# Designing an antibody Fv against ribosomal protein bL25

The target is bL25, a protein of the large ribosomal subunit, from Buchnera aphidicola subsp. Acyrthosiphon pisum. The site combines a lysine-rich, largely helical stretch with a neighbouring strand and loop.

Target sequence: MLTLQAETRKEKGTGFSRRLRIHNKFPAVLYGVKKTEILLILDHNTTFNLQKKIEFYKENLLLCVQDKKYKVKVQAIQRHSFKSKLLHIDFLYVE

Starting Fv: VH: QVQLVQSGAEVKKPGASVKVSCKAFGYTSTNKFDHWVRQAPGQGLEWVGWINLDYGITNYAQKFQGRVTMTRDTSISTAYMELSRLRSDDTAVYYCARITGKYSPLEIWGQGTMVTVSS VL: DIQMTQSPSSVSASVGDRVTIACRASESISKRLNWYQQRPGKAPQLLIYAASKLQSGVPSRFSGSGSGTDFTLTINSLQPEDFATYYCQQDVEIEFTFGGGTKLEIK

Backbone model:
């Protein structure tokens, strides 16, 4: 099972997201039916290398947020139209 | 028994678009990936991309970014590949193929759709 | 991306011969290599997955071996229906890549 490390965030919006990307990070979100929504920050290069593997999309992932671990699945992904860059990921709770 | 049936041959002019369909018969998995692979006359196999049939997530080969769009209609078990701004070197047989189960080989193939791009 | 190199590009052989086809990956793919057979005018068919596992219905005269970067497909007693083109393919990365193919022709 592939594992991602993530930080929480409170910040939103285009300016914050742009600043994250300058620092080789990008925003994500974890949600699900009747589950707490968590706003996340991911490291770009680490995540980009993991998502090159088909298991990233085919199987469940382990998302580590500080001391908590969530079994998740990729629900949606936004990529740059012509650069090899990730812009945003939606994760869905599994279970 | 599982079967993939593709739409019929197409003849297009340069600059046009083509949309090929791939309908699945004989199994009911909703969490499958539909891959597209093409083969120009006398040439080898070239992977175009895949679509996750459950969520609609796509991945395209870098070569096709900006020109290919893959969609699906789960109500009729059909995946689609649309290629725009066609060039003569897009002339090929286009196959759909699917992975099933735990491993990722392209286990099930459609019969292929010949797309000819000529002026 | 991971480049796959097949050799030879073609081979001539007789019924009953033993044939070996090579495939090399530009970086380690562990055992994540698949082999396909394509007869003229037909769609490809899966022969071998995970480097060495035979797909259901594939005759035991076919075998695959290798790990890392170097892989082989062996046909131990060539039959008339085996004259086809063979492709290797890696499934480690989401951008699948195929070898250039090896055409097996009757001598």
């Amino acid at each position: 099972m592939l594992t991602l490390q993530a930080e929480t965030r409170k910040e939103k919006g285009t300016g914050f997201s742009r600043r994250l990307r300058i620092h080789n990070k990008f925003p994500a979100v974890l949600y699900g039916v009747k589950k707490t929504e968590i706003l996340l920050i991911l490291d770009h290069n680490t995540t980009f290398n993991l998502q090159k593997k088909i298991e990233f999309y085919k199987e469940n992932l382990l998302l580590c947020v500080q001391d908590k671990k969530y079994k998740v699945k990729v629900q949606a992904i936004q990529r740059h139209s012509f650069k090899s860059k990730l812009l945003h990921i939606d994760f869905l709770y599994v279970e | 028994q599982v079967q993939l049936v593709q739409s019929g041959a197409e003849v297009k002019k340069p600059g046009a678009s083509v949309k090929v369909s791939c309908k699945a018969f004989g199994y009911t998995s909703t969490n499958k990936f539909d891959h597209w692979v093409r083969q120009a006359p006398g040439q080898g196999l070239e992977w175009v991309g895949w679509i996750n049939l459950d969520y609609g997530i796509t991945n395209y080969a870098q070569k096709f970014q900006g020109r290919v769009t893959m969609t699906r209609d789960t109500s009729i078990s059909t995946a689609y590949m649309e290629l725009s701004r066609l060039r003569s070197d897009d002339t090929a047989v286009y196959y759909c193929a699917r992975i099933t189960g735990k491993y990722s080989p392209l286990e099930i193939w459609g019969q292929g759709t010949m797309v000819t791009v000529s002026s | 991306d991971i480049q796959m190199t097949q050799s030879p590009s073609s081979v001539s052989a007789s019924v009953g011969d033993r044939v070996t086809i090579a495939c090399r990956a530009s970086e380690s793919i562990s055992k994540r290599l698949n082999w396909y057979q394509q007869r003229p005018g037909k769609a490809p068919q899966l022969l071998i997955y995970a480097a060495s596992k035979l797909q259901s219905g594939v005759p035991s005269r076919f075998s695959g071996s290798g790990s890392g970067t170097d892989f082989t497909l062996t046909i131990n007693s060539l039959q008339p229906e085996d004259f086809a083109t063979y492709y290797c393919q890696q499934d480690v990365e989401i951008e699948f890549t195929f070898g250039g193919g090896t055409k097996l022709e009757i001598k």

Numbering is sequential along each chain. H: and L: mark the binder's heavy and light chains, and target residues have no prefix, so the site lies within Q51–E59 and V74–S84. Each variant is built on, and compared with, the template, meaning the best design so far. All structures and outcomes here come from computation, and none has been measured.

## Variant 1

Q: What does L:E93M do to the starting design?

A: It gives a slight predicted gain and becomes the template. The CDR-L3 glutamate only grazes K52, whereas methionine packs against it, probably using the lysine's hydrocarbon stem. Nearby, I54 gains a backbone hydrogen bond with L:V92 and exchanges contact with L:F96 for H:W50.

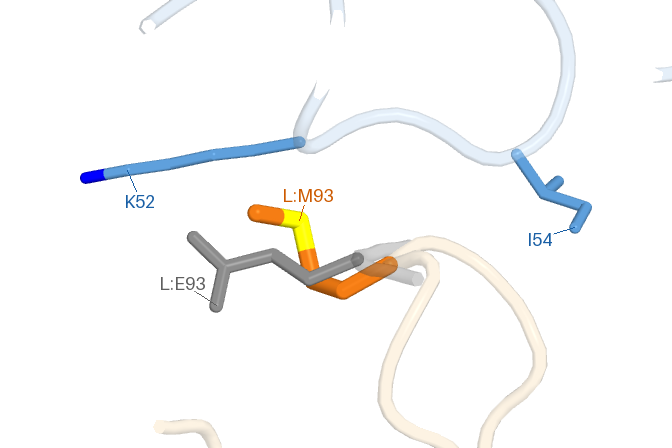
L:E93M near target K52 and I54, with the old side chain gray, the new one orange and target residues blue. These views use one predicted model apiece and draw its polar contacts as dashes; the text counts only contacts that most of the models share.

## Variant 2

Q: How does H:I57P + H:T100I + L:V92L fare?

A: It is far less likely to bind, by the model, and is dropped. In the template, H:I57 rests against Y57, V74, Q75 and A76, L:V92 bonds to the I54 backbone, and H:T100 has no steady contact. The variant cannot be placed reliably. Proline may distort CDR-H2, but its effect is not isolated.

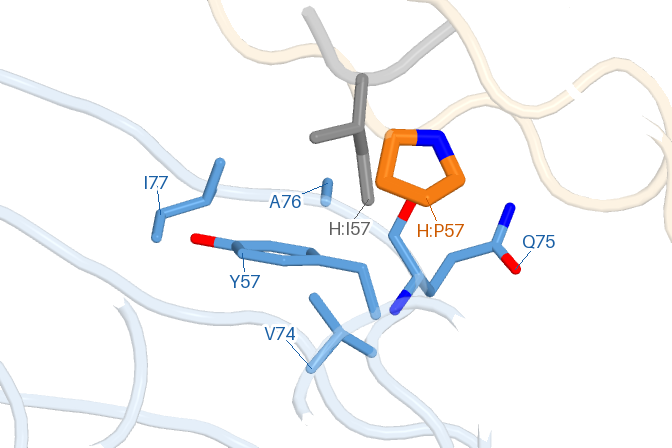
H:I57P with target Y57 and V74–I77.

## Variant 3

Q: What follows from H:N31Y + H:K102Q + L:D91W + L:V92N?

A: A large predicted loss follows, so the template stays. H:K102 and L:V92 originally make backbone hydrogen bonds to K58 and I54. Tryptophan might crowd I54, which L:D91 only brushes, but the new complex is too uncertain to show a cause.

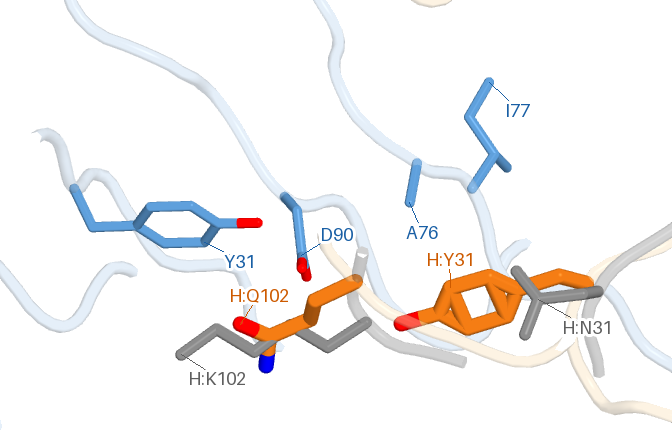
H:K102Q and H:N31Y near target Y31, A76, I77 and D90, with the old binder overlaid on the new pose.

## Variant 4

Q: How does H:W50Y + H:S104W + L:I94W compare with the template?

A: The model finds it far less likely to bind, and it is discarded. In the template, H:W50 packs against I54 and Y57, H:S104 hydrogen-bonds to K58, and L:I94 nestles among Q51–I54 and Y57. No dependable arrangement emerges afterwards, perhaps because the new tryptophans do not fit.

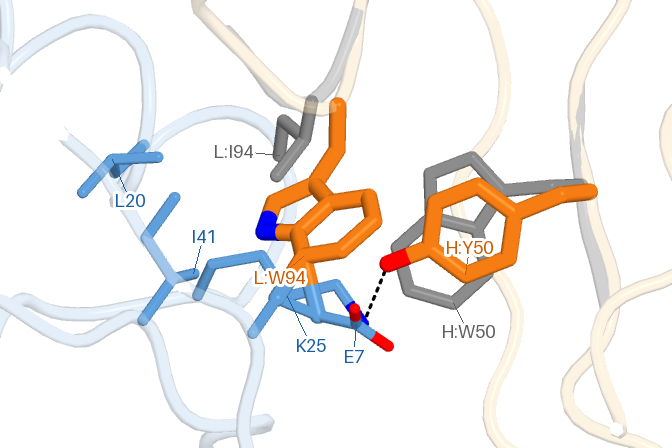
L:I94W and H:W50Y near target E7, L20, K25 and I41, with the old binder overlaid on the new pose.

## Variant 5

Q: What is the effect of L:V92D alone?

A: Predicted binding is about level, and the template is kept. Aspartate forms a salt bridge with K53, but the position's backbone hydrogen bond with I54 disappears. The two changes may offset each other.

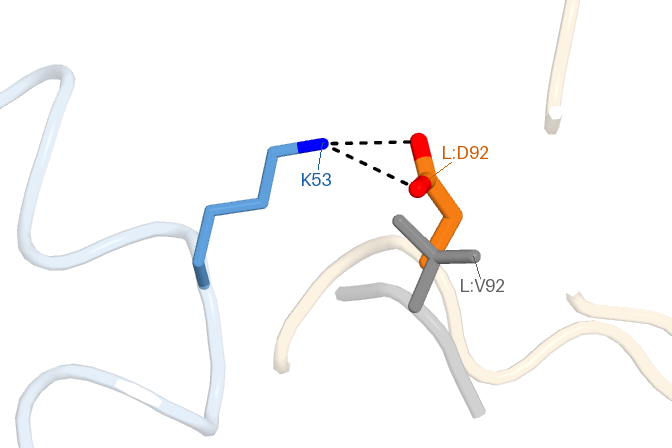
L:V92D beside target K53.

## Variant 6

Q: What happens with H:F33L + H:N59Q + H:S104D + L:I94E?

A: The predicted loss is large, and nothing carries forward. The original residues supply packing against Y57 and K58 (H:F33), hydrogen bonds to R79 and K58 (H:N59 and H:S104), and a close fit beside I54 and Y57 (L:I94). Burying a glutamate in that last spot could be costly, though there is no trustworthy structure to confirm this.

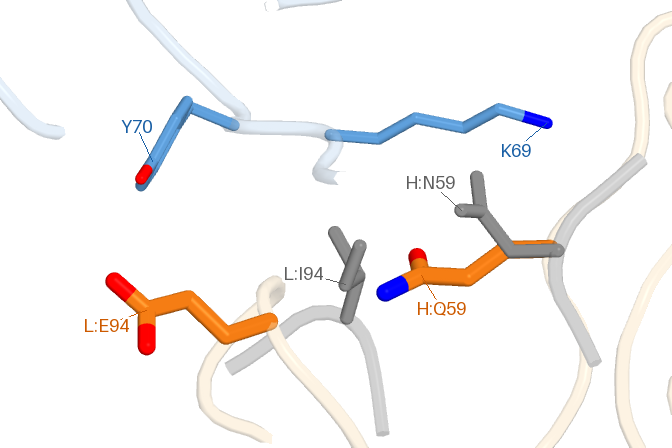
L:I94E and H:N59Q near target K69 and Y70, with the old binder overlaid on the new pose.

## Variant 7

Q: Where does H:F33W + H:I57W + H:T58W + L:V92R leave the design?

A: About where it was, by the model, so the template stands. H:W33 keeps the same partners, H:W57 trades Q75 and A76 for I77, and H:W58 packs against R79 and bonds to it through the backbone. L:R92 pairs with E55 but sits near positively charged K53. Added and lost interactions seem to balance.

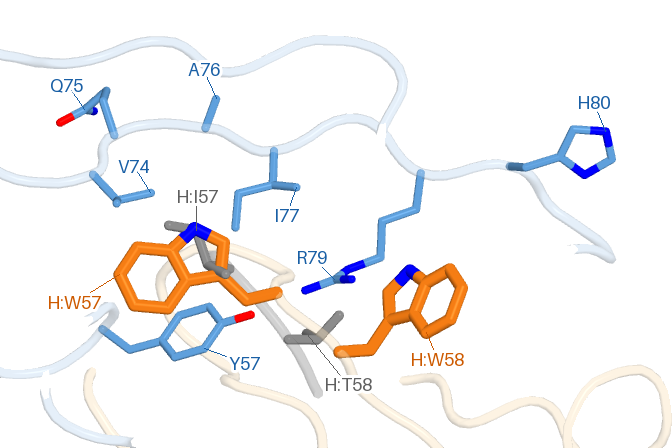
H:I57W and H:T58W with target Y57, V74–I77, R79 and H80.

## Variant 8

Q: What does H:N59I + H:I99Y + H:Y103W + H:S104Q bring?

A: It brings a predicted loss and is set aside. Hydrogen bonds from H:N59 to R79, and from H:S104 and the H:Y103 backbone to K58, vanish, as does the L:R32 salt bridge with E55. H:I59 packs against Y57, and H:Y99 and H:Q104 against K58, which apparently cannot replace those polar contacts.

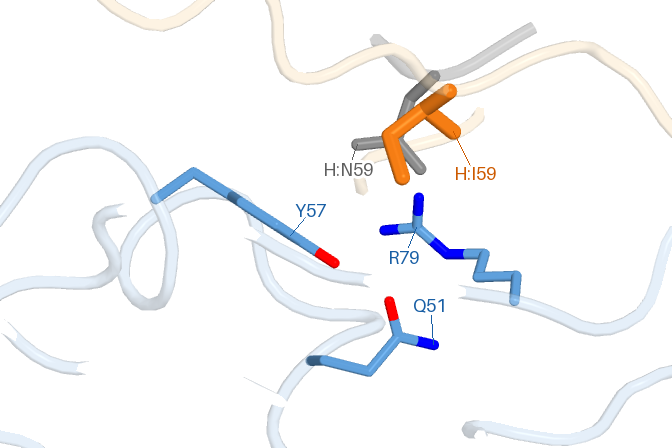
H:N59I with target Q51, Y57 and R79.

## Variant 9

Q: How does H:Y55N + L:V92L + L:I94L turn out?

A: It is far more likely to bind, by the model, and becomes the template. Where H:Y55 leaned on Q75, asparagine hydrogen-bonds to the V74 backbone, a natural partner for a small amide. L:L94 retains the K52 backbone bond and packing against K52, I54 and Y57, while L:L92 loses the I54 bond and makes only glancing contact. L:M93 now reaches K53, and L:F96 replaces H:W50 against I54. The new strand bond may contribute, but no single mutation can take the credit.

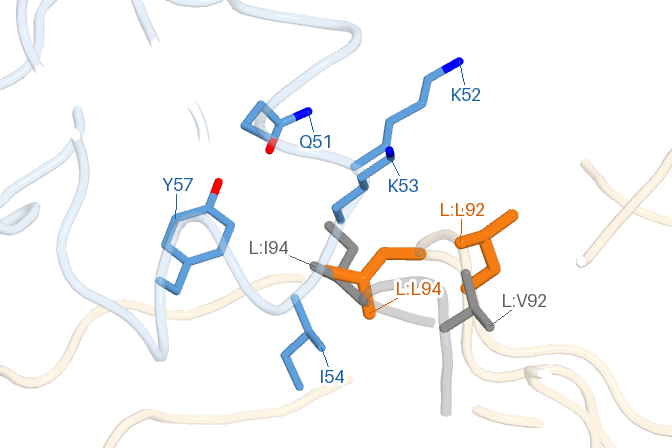
L:I94L and L:V92L with target Q51–I54 and Y57.

## Variant 10

Q: What comes of H:D34N + H:G56V + L:L92D?

A: The prediction hardly moves, and the template remains. Neither heavy-chain position has a steady target contact before or after. L:D92 again pairs with K53, while L:L94 loses its packing against I54, possibly cancelling any benefit.

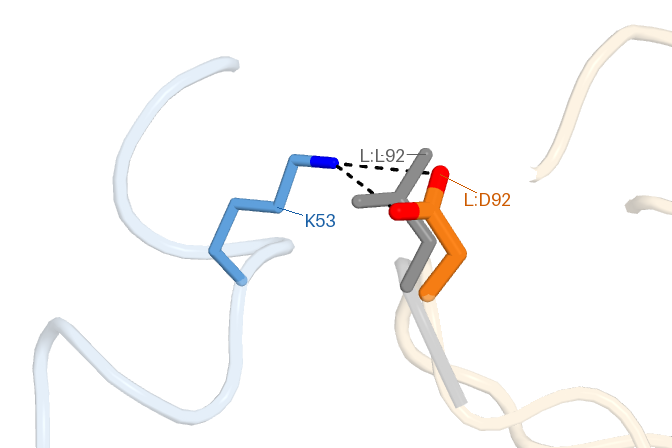
L:L92D beside target K53.

## Variant 11

Q: How does the design respond to H:W50M?

A: It is about as likely to bind, by the model, and the mutation is not adopted. Methionine packs against Y57 as tryptophan does, suggesting that this contact does not require an aromatic ring.

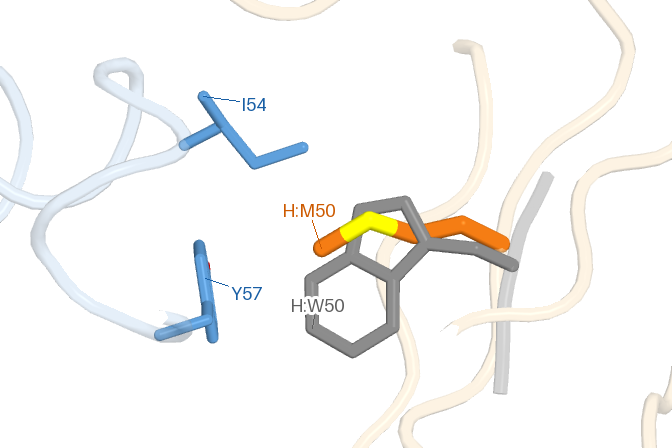
H:W50M with target I54 and Y57.

## Variant 12

Q: What is the result of H:N31S?

A: There is no clear predicted change, so the template is retained. Asparagine only skims K58 and serine has no steady contact, consistent with a peripheral position.

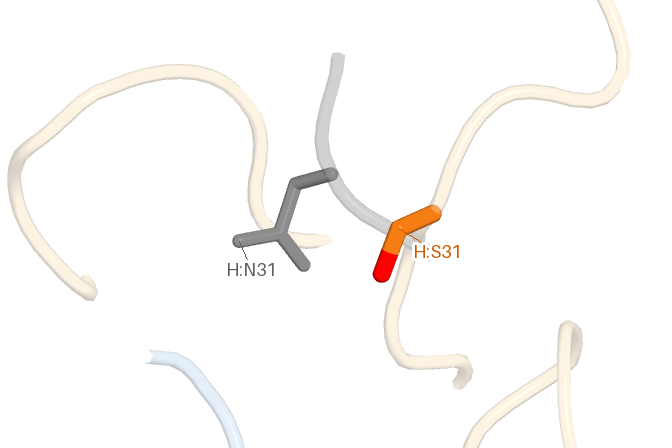
H:N31S with the old binder overlaid on the new pose and no target residue close enough to draw.

## Variant 13

Q: How does H:N31S + H:I99D + L:L92D + L:F96V perform?

A: A predicted loss rules it out. H:D99 and L:D92 turn faint contacts into salt bridges with K58 and K53, but L:V96 scarcely reaches I54, where phenylalanine packed. H:F33 also loses Y57, H:I57 loses Q75, and H:K102 loses its backbone bond to K58. Shrinking L:F96 is a plausible cause, although it is not tested alone.

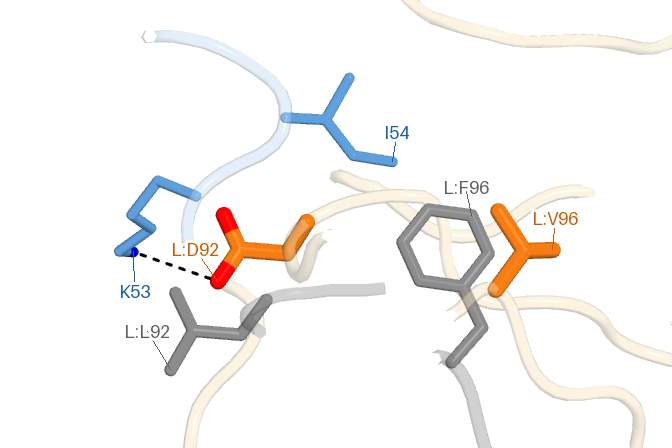
L:L92D and L:F96V with target K53 and I54.

## Variant 14

Q: What does H:I99W do by itself?

A: It makes the design less likely to bind, by the model, and is rejected. Tryptophan packs against K58, which isoleucine only brushes, but the hydrogen bonds from H:G101 to K58 and H:N55 to V74 are lost. The ring may push the binder out of position, which would also fit the tyrosine in variant 8.

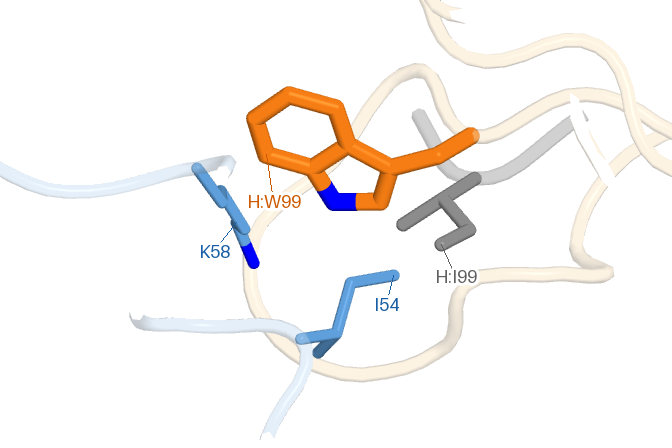
H:I99W with target I54 and K58.

## Variant 15

Q: What is the outcome of H:K32H + H:I99D + H:T100I + L:L92D?

A: A slight predicted gain makes it the template. H:D99 and L:D92 replace marginal contacts with salt bridges to K58 and K53, though H:K102 loses its backbone bond to K58. The other two positions have no steady contact before or after. Both aspartates also appear in variant 13, so any benefit seems to depend on context, perhaps on keeping L:F96.

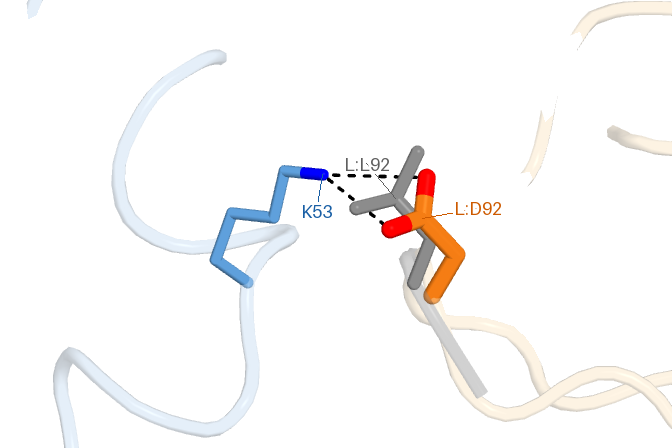
L:L92D next to target K53.

## The resulting design

Variant 15 is the best overall, with a large predicted gain over the start and a confidently modelled interface. Relative to the start, it carries H:K32H + H:Y55N + H:I99D + H:T100I + L:V92D + L:E93M + L:I94L.

Final Fv: VH: QVQLVQSGAEVKKPGASVKVSCKAFGYTSTNHFDHWVRQAPGQGLEWVGWINLDNGITNYAQKFQGRVTMTRDTSISTAYMELSRLRSDDTAVYYCARDIGKYSPLEIWGQGTMVTVSS VL: DIQMTQSPSSVSASVGDRVTIACRASESISKRLNWYQQRPGKAPQLLIYAASKLQSGVPSRFSGSGSGTDFTLTINSLQPEDFATYYCQQDDMLEFTFGGGTKLEIK

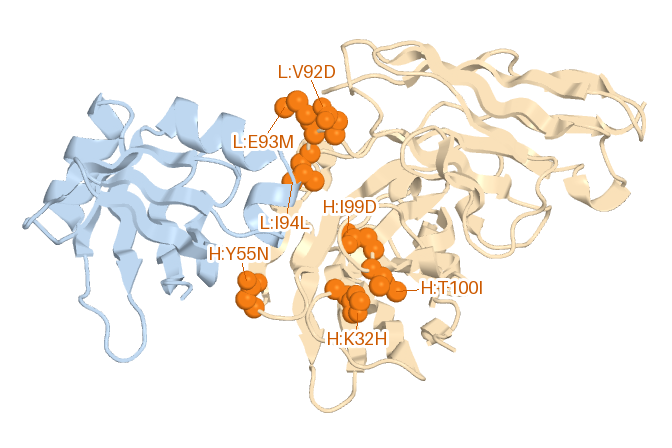
The whole final complex, with the target pale blue, the binder pale orange and side chains that differ from the start as orange spheres.

## What this target wants

The predictions favor nonpolar cover for I54 and Y57, supplied by H:F33, H:W50, H:I57, L:L94 and L:F96, with methionine tolerated at H:50. L:M93, lying against K52 and K53, is the only substitution with a predicted gain on its own.

Around this core, they favor compact polar groups. K58 is held by H:D99, H:S104 and the backbones of H:G101 and H:Y103. Along the strand, H:N55 bonds to the V74 backbone and the H:T58 backbone to R79. L:R32 and L:D92 complement the charges of E55 and K53, although the K53 bridge alone gives no clear predicted gain.

The model argues against bulky aromatics at H:99. With less certainty, since these mutations come only in combinations, it also disfavors replacing H:S104, proline at H:57, tryptophan or glutamate at L:94, and a smaller residue at L:96.